Tuning a minibinder against a DUF6673 domain-containing protein

The starting design was a 67-residue minibinder with three helices and a strongly acidic loop between the second and third. It had no reliably defined position on its target, a DUF6673 domain-containing protein. All structures and effects on binding described here were computed rather than measured, and they may be mistaken.

Target sequence: MQVNFDTLNFDATDADTLQKYLDAMQIVSEKANRLDKDAPQPKQYQYLCETVKTCFDDIFGAGTGEKICGANNSLRACTNALRELVEEYNHQMSEQKRANEALIAEMETGKAVDTE

Starting design: MKITKKEFIKLAKEKLKNKDFKNYKAGENALRYFIDIIDSDDDDDDEELSDNELDLAQFAYVLYQIL

In silico complex, binder last:
């Protein structure tokens, strides 16, 4: 499965989107820690799938979790979707860091600002 | 994927050893929790992970990437 982040308009350098992503990741971590290990496996899968679908809904809007993960509770599909989201976030942060470092280097080598 | 329970537990424990989880302690706890779920009792350690167990293991690795 492949998530299309261009269609979702996922821009981790947008402050509102970044805040929603960070809040959603905190919730995923907290919910995963509360998984009932004594529940039957189908209930464990349902719980984790709902956690992932809620994550996408919180970031991108209601209904997104079902569109991305499907209406069923396939843990494999939901896990792959969450993994792609985290990888896309990390990719965008890496690109931002690289761009900022390049800008700083240009400012240091091409400093012609005469404010003093 | 053809990974045994023993191989998964070894890899997951190595990742836990090499990480500082100060910012996402709930994620560390969840990863340890998933390891305990998979590493049950006197199960045959050479037994390959079922598709369902592999799905839980993959979810646990995603939690680690968040940290």
């Amino acid at each position: 499965m492949q998530v299309n982040f261009d269609t979702l308009n996922f821009d981790a350098t947008d402050a509102d989107t970044l805040q929603k992503y960070l809040d959603a990741m905190q919730i995923v971590s907290e919910k995963a820690n509360r998984l009932d290990k004594d529940a039957p496996q189908p209930k464990q899968y349902q719980y984790l799938c709902e956690t992932v679908k809620t994550c996408f809904d919180d970031i991108f809007g209601a209904g997104t979790g079902e569109k991305i993960c499907g209406a069923n509770n396939s843990l494999r599909a939901c896990t792959n979707a969450l993994r792609e989201l985290v990888e896309e976030y990390n990719h965008q942060m890496s690109e931002q860091k690289r761009a900022n470092e390049a800008l700083i280097a240009e400012m240091e080598t091409g400093k012609a600002v005469d404010t003093e | 994927m053809k990974i045994t329970k023993k191989e998964f537990i070894k890899l997951a424990k190595e990742k836990l050893k090499n990480k500082d989880f100060k910012n996402y302690k709930a994620g560390e706890n969840a990863l340890r929790y998933f390891i305990d779920i998979i590493d049950s009792d006197d199960d045959d350690d050479d037994e390959e992970l079922s598709d369902n167990e592999l799905d839980l293991a993959q979810f646990a690795y995603v939690l680690y990437q968040i940290l």

Each mutant was made from the working design, meaning the best design up to that point, and compared with it. Mutations were always in the binder.

1. Tyr33 to Leu, Asp55 to Gly and Leu56 to Glu were together a predicted loss for binding. Neither version settled on the target, so contacts could not explain the result. The second helix lost an aromatic ring, while the third gained a flexible glycine and traded a hydrophobic side chain for an acid. The starting design was kept.

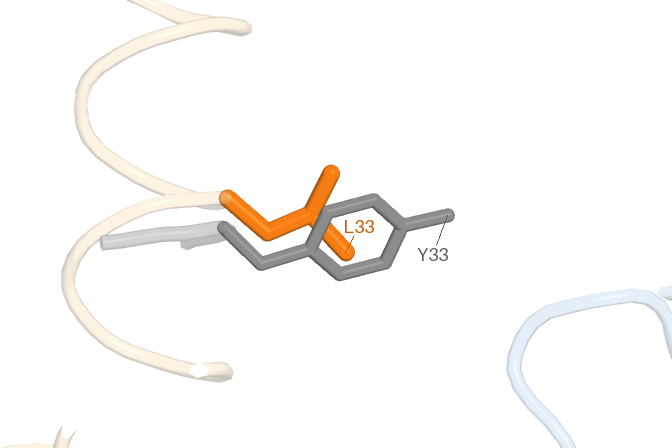
Tyr33 to Leu, with the old binder laid onto the new pose and no target residue close enough to draw; close-ups show the old side chain in gray, the new one in orange and target residues in blue. Throughout, dashed lines are the polar contacts of just the one model drawn; the text goes by what most predictions agree on, which may be fewer bonds.

2. When Ala30 to Gln, Tyr33 to Pro and Leu56 to Arg were put into the binder, predicted affinity for the target fell. The placement was again uncertain. Proline cannot donate the backbone hydrogen bond that a helix relies on, so it may have distorted the second helix, but its effect was not isolated. The mutations were dropped.

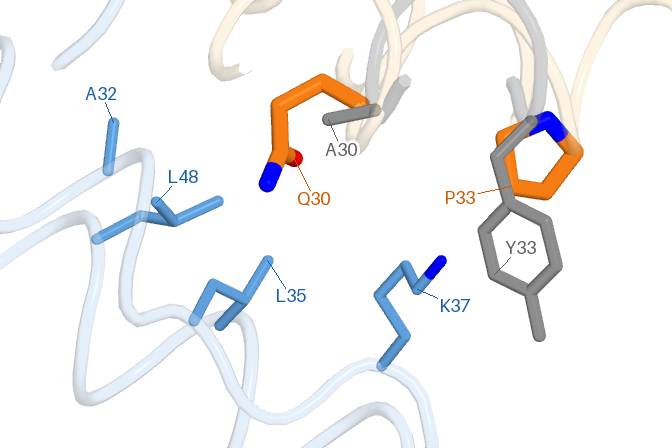
Tyr33 to Pro and Ala30 to Gln beside target Ala32, Leu35, Lys37 and Leu48, with the old binder laid onto the new pose.

3. Bearing the Phe59 to His mutation, the binder was predicted to bind the target less strongly. There were no dependable contacts to compare. Histidine is smaller and more polar than phenylalanine, so this single change suggested that this position in the third helix preferred a large hydrophobic ring. Phe59 stayed.

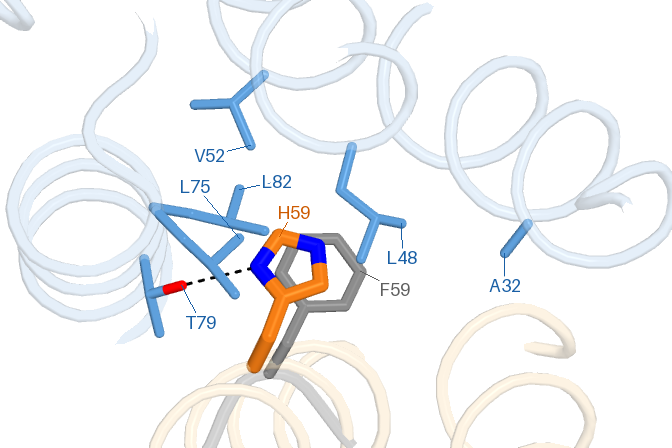
Phe59 to His among target Ala32, Leu48, Val52, Leu75, Thr79 and Leu82.

4. Relative to the working design, Ala26 to Thr with Ala30 to Phe weakened the modelled association with the target. Both mutations enlarged small side chains one turn apart on the second helix. Crowding was a possible cause, although the complex was too poorly defined to show it. Both alanines were retained.

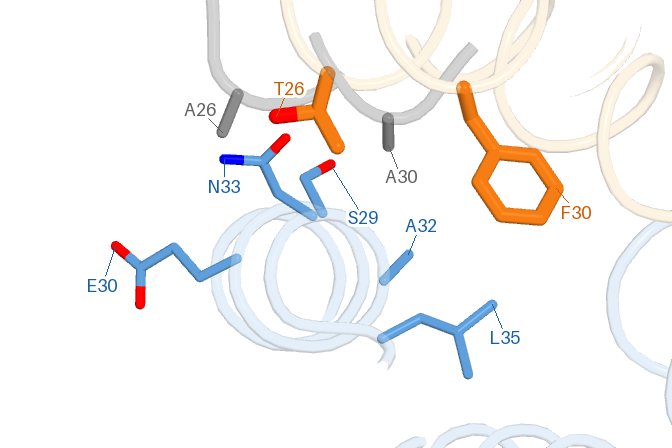
Ala30 to Phe and Ala26 to Thr near target Ser29, Glu30, Ala32, Asn33 and Leu35.

5. Given Ala26 to Glu, Glu53 to Lys and Phe59 to Leu, the mutant was expected to fall short of the working design in binding the target. No trustworthy interface emerged. Leucine kept position 59 hydrophobic but removed its ring, which may have mattered; the added charge at 26 or the reversed charge at 53 could equally have been responsible. None was kept.

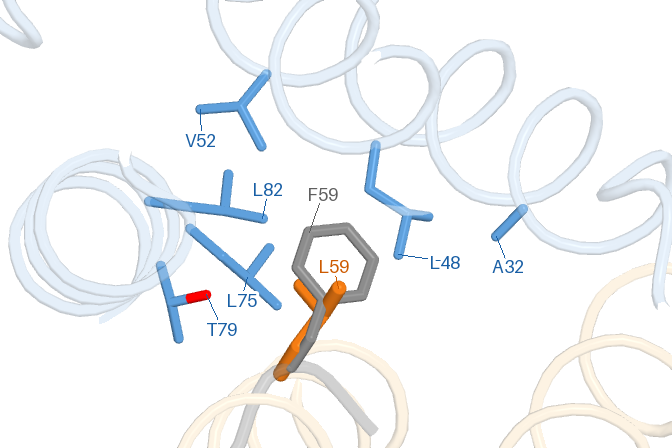
Phe59 to Leu among target Ala32, Leu48, Val52, Leu75, Thr79 and Leu82.

6. Asn52 to His with Gln65 to Met was a predicted gain for binding. The binder now took up a well-defined position. At one end of its third helix, His52 rested against target Gln41 and Tyr45 and hydrogen-bonded to target Gln44 and Tyr45. At the other, Met65 lay against target Arg83, Val86 and Glu87. Histidine offers both a flat ring and polar nitrogens, while flexible, nonpolar methionine suits a valine flanked by the carbon stems of charged side chains. Either could have driven the gain, and this mutant became the working design.

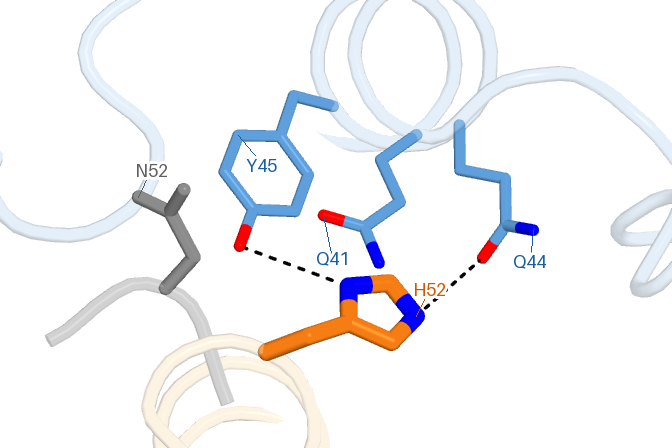
Asn52 to His beside target Gln41, Gln44 and Tyr45.

7. When Tyr33 to Met was put into the binder, predicted affinity roughly held. The tyrosine had leaned on target Asn33 and Leu35 and hydrogen-bonded to the backbone of that leucine. Methionine preserved the packing without the bond, and binder Phe34 lost its contact with target Ala32. Covering this patch therefore seemed to matter more than the hydrogen bond. With no clear gain, Tyr33 stayed.

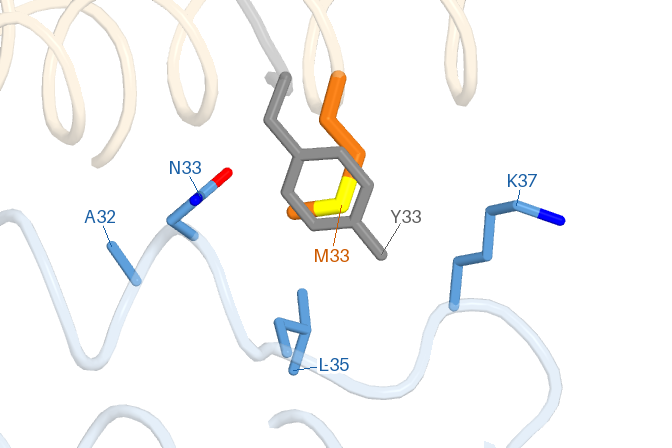
Tyr33 to Met beside target Ala32, Asn33, Leu35 and Lys37.

8. Bearing His52 to Glu, the binder was computed to bind with about the same strength. Glutamate still touched target Gln41, but gave up the packing against target Tyr45 and the hydrogen bonds to target Gln44 and Tyr45. Those interactions appeared dispensable, a reminder that a well-connected side chain need not be an essential one. The working design kept His52.

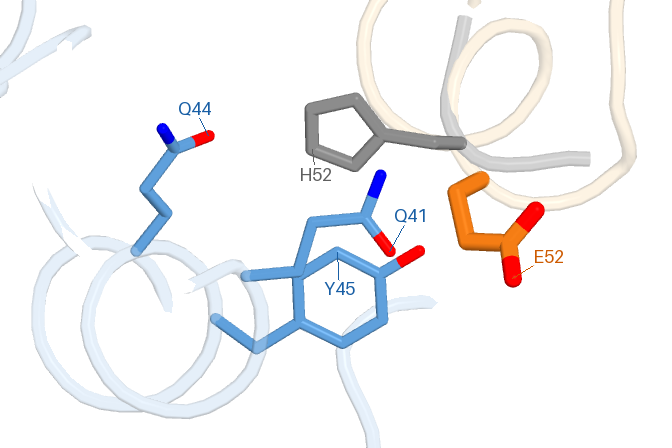
His52 to Glu beside target Gln41, Gln44 and Tyr45.

9. Relative to the working design, Gln58 to Thr did not appreciably alter the modelled association. Glutamine had only grazed target Thr79, whereas the compact, branched threonine sat against it. The closer contact apparently brought little net benefit, and the mutation was not adopted.

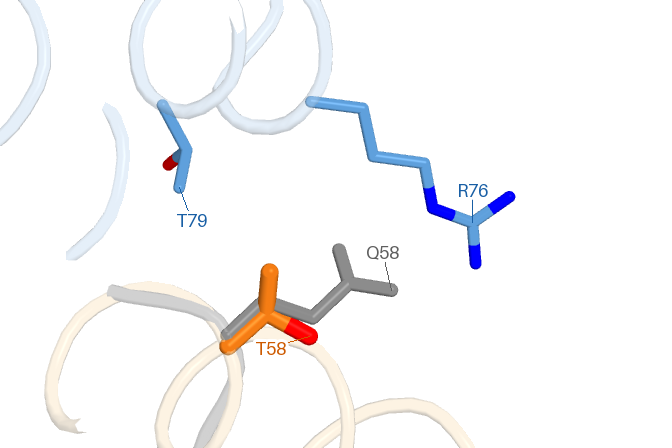
Gln58 to Thr near target Arg76 and Thr79.

10. Given Asp45 to Glu, the mutant was expected to surpass the working design in binding the target. The change lengthened a side chain in the acidic loop by one carbon and preserved its charge. Neither residue made lasting contact with the target, so the interface offered no explanation. Glu45 was carried forward.

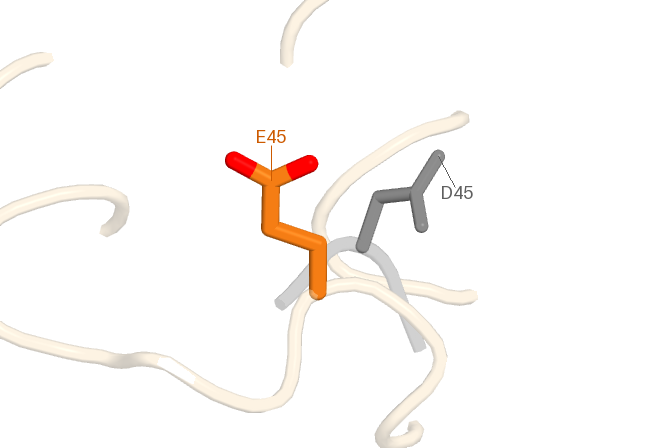
Asp45 to Glu, with no target residue close enough to draw.

11. Phe21 to Ile was essentially binding-neutral in the prediction. This position, in the loop between the first two helices, did not consistently engage the target with either side chain. One hydrophobic residue seemed able to stand in for another there, and the working design was unchanged.

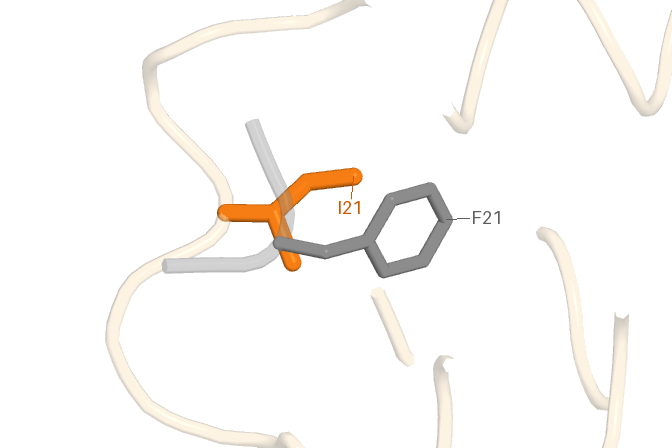
Phe21 to Ile, with no target residue near enough to appear.

12. When Arg32 to Asn and Tyr33 to Phe were put into the binder, predicted affinity fell, and its position on the target became uncertain. Phenylalanine lacks the hydroxyl with which Tyr33 could bond to the backbone of target Leu35, but methionine had already done without that bond. Suspicion thus also fell on position 32: although Arg32 had made no stable target contact, asparagine removed a charge and is less suited to a helix. The two effects were not separated, and both mutations were discarded.

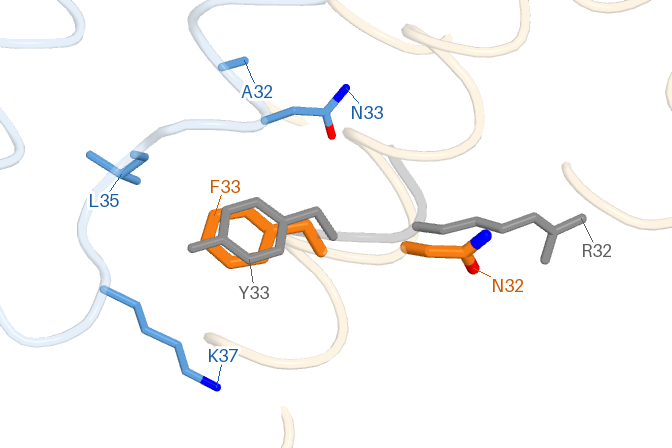
Tyr33 to Phe and Arg32 to Asn, shown with target Ala32, Asn33, Leu35 and Lys37.

13. Bearing Ile38 to Ala, the binder was predicted to bind far less strongly, and it no longer had a defined placement. Ile38 had made no persistent contact with the target, so the cause was probably indirect. Its bulky hydrophobic side chain may have braced the second helix within the binder's fold in a way that alanine could not. Ile38 was retained.

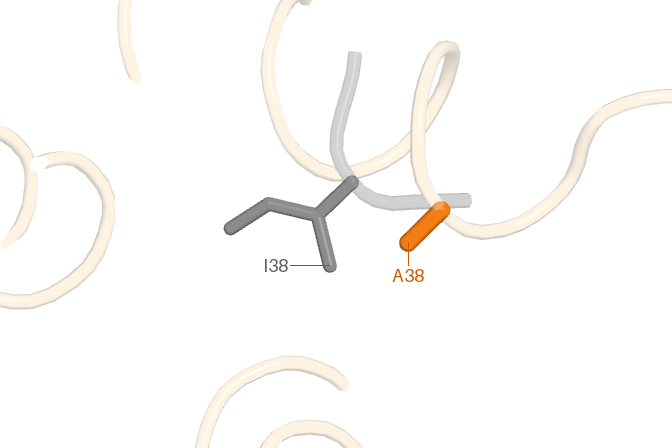
Ile38 to Ala, with the mutant laid onto the earlier design's pose and no target residue close enough to draw.

14. Relative to the working design, Met1 to Ser, Gly27 to Leu and Asp42 to Gly greatly strengthened the modelled association. The contacts did not account for this. Leu27 only brushed target Ser29, as the glycine had, and positions 1 and 42 had no regular target partner before or after. Binder Tyr24 even lost a hydrogen bond to target Ser29, and binder Leu63 lost contact with target Ala32. Replacing glycine may have steadied the second helix, or removing an acid may have eased repulsion in the loop. All three mutations entered the working design, with none individually credited.

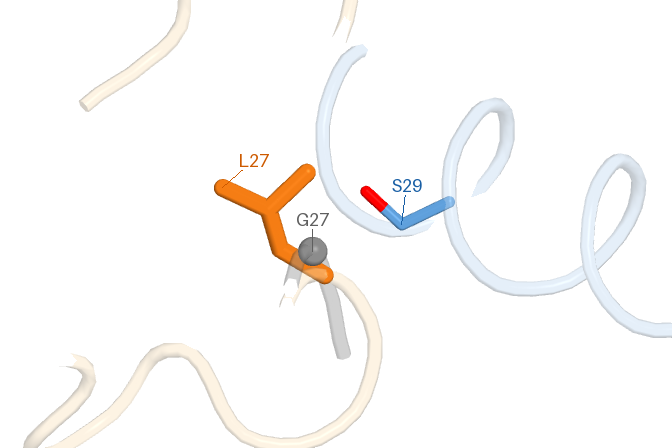
Gly27 to Leu beside target Ser29.

15. Given Leu16 to Ile, the mutant was expected to outdo the working design in binding the target. Neither side chain at this position in the first helix held a contact with the target. Elsewhere, however, binder Tyr24 gained hydrogen bonds to the backbone of target Met25 and Gln26 and nestled against that glutamine. Moving the side chain's branch point may have adjusted the binder's internal packing and repositioned the loop carrying Tyr24. Ile16 was carried forward.

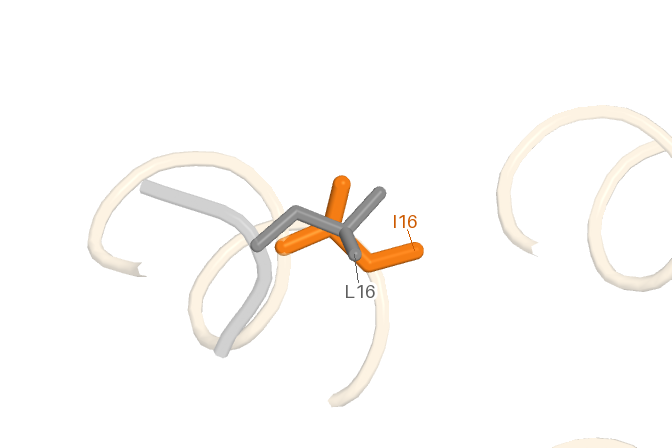
Leu16 to Ile, with no target residue near enough to appear.

16. Tyr33 to Phe with Phe34 to Ala was a large predicted loss for binding, and the complex became ill defined. Phe34 had covered a hydrophobic patch formed by target Ala32, Leu35 and Leu48, which a lone methyl group could hardly fill. That was a plausible main cause, though the change at Tyr33, which had contacted target Asn33 and Leu35, may have contributed. Neither mutation was kept.

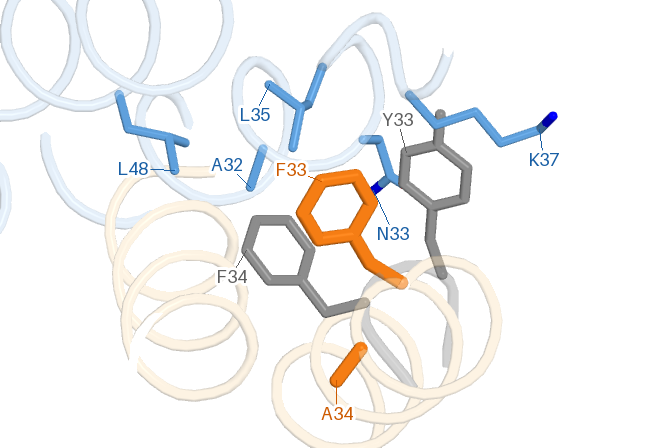
Tyr33 to Phe and Phe34 to Ala near target Ala32, Asn33, Leu35, Lys37 and Leu48, with the mutant laid onto the earlier design's pose.

The best design overall was mutant 15, which carried Met1 to Ser, Leu16 to Ile, Gly27 to Leu, Asp42 to Gly, Asp45 to Glu, Asn52 to His and Gln65 to Met. It had a confidently modelled interface and was predicted to bind far better than the starting design.

Final design: SKITKKEFIKLAKEKIKNKDFKNYKALENALRYFIDIIDSDGDDEDEELSDHELDLAQFAYVLYMIL

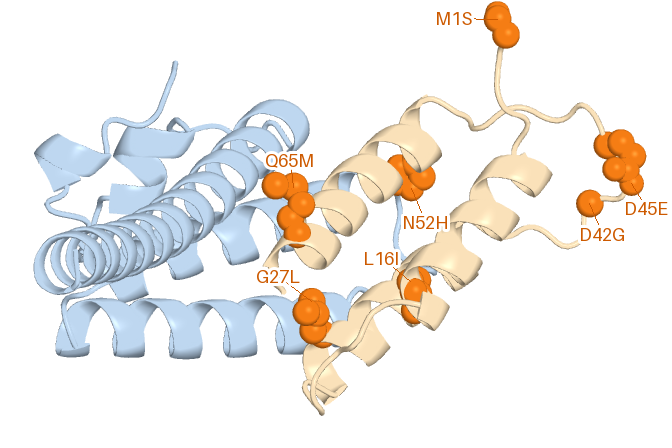
The whole final complex, with the target in pale blue, the binder in pale orange and the side chains that differ from the start as orange spheres.

Against this target, the predictions favored two binder helices presenting a hydrophobic face built around aromatic rings. Binder Phe34 covered target Ala32, Leu35 and Leu48, while binder Phe59 met target Leu48, Val52, Thr79 and Leu82. Nonpolar binder side chains extended the surface: Val62 against target Leu82 and Arg83, Ile66 against target Met25 and Val86, and Ile37 against target Lys37. Binder Met65 lay along target Arg83 and Glu87, with its backbone bonded to target Asn90.

Around that center, the favored design kept small side chains at binder Ala26 and Ala30, whose backbones hydrogen-bonded to target Asn33. Binder Tyr24 bonded to the backbone of target Met25 and Gln26, and binder Asp55 to target Tyr45. There was some latitude at binder position 33, where tyrosine or methionine supplied enough bulk, at 52, which accepted histidine or glutamate, and at 58, which accepted glutamine or threonine.

The predictions argued against histidine at binder position 59 and against trimming Ile38 to alanine. Less firmly, because the mutations came in groups, they discouraged shrinking Phe34, enlarging Ala26 and Ala30, placing phenylalanine at 33, and introducing proline or glycine into the contacting helices. They also favored Ile16, Glu45 and the combination of Ser1, Leu27 and Gly42, binder residues that touched the target little or not at all and may instead have supported the face that did.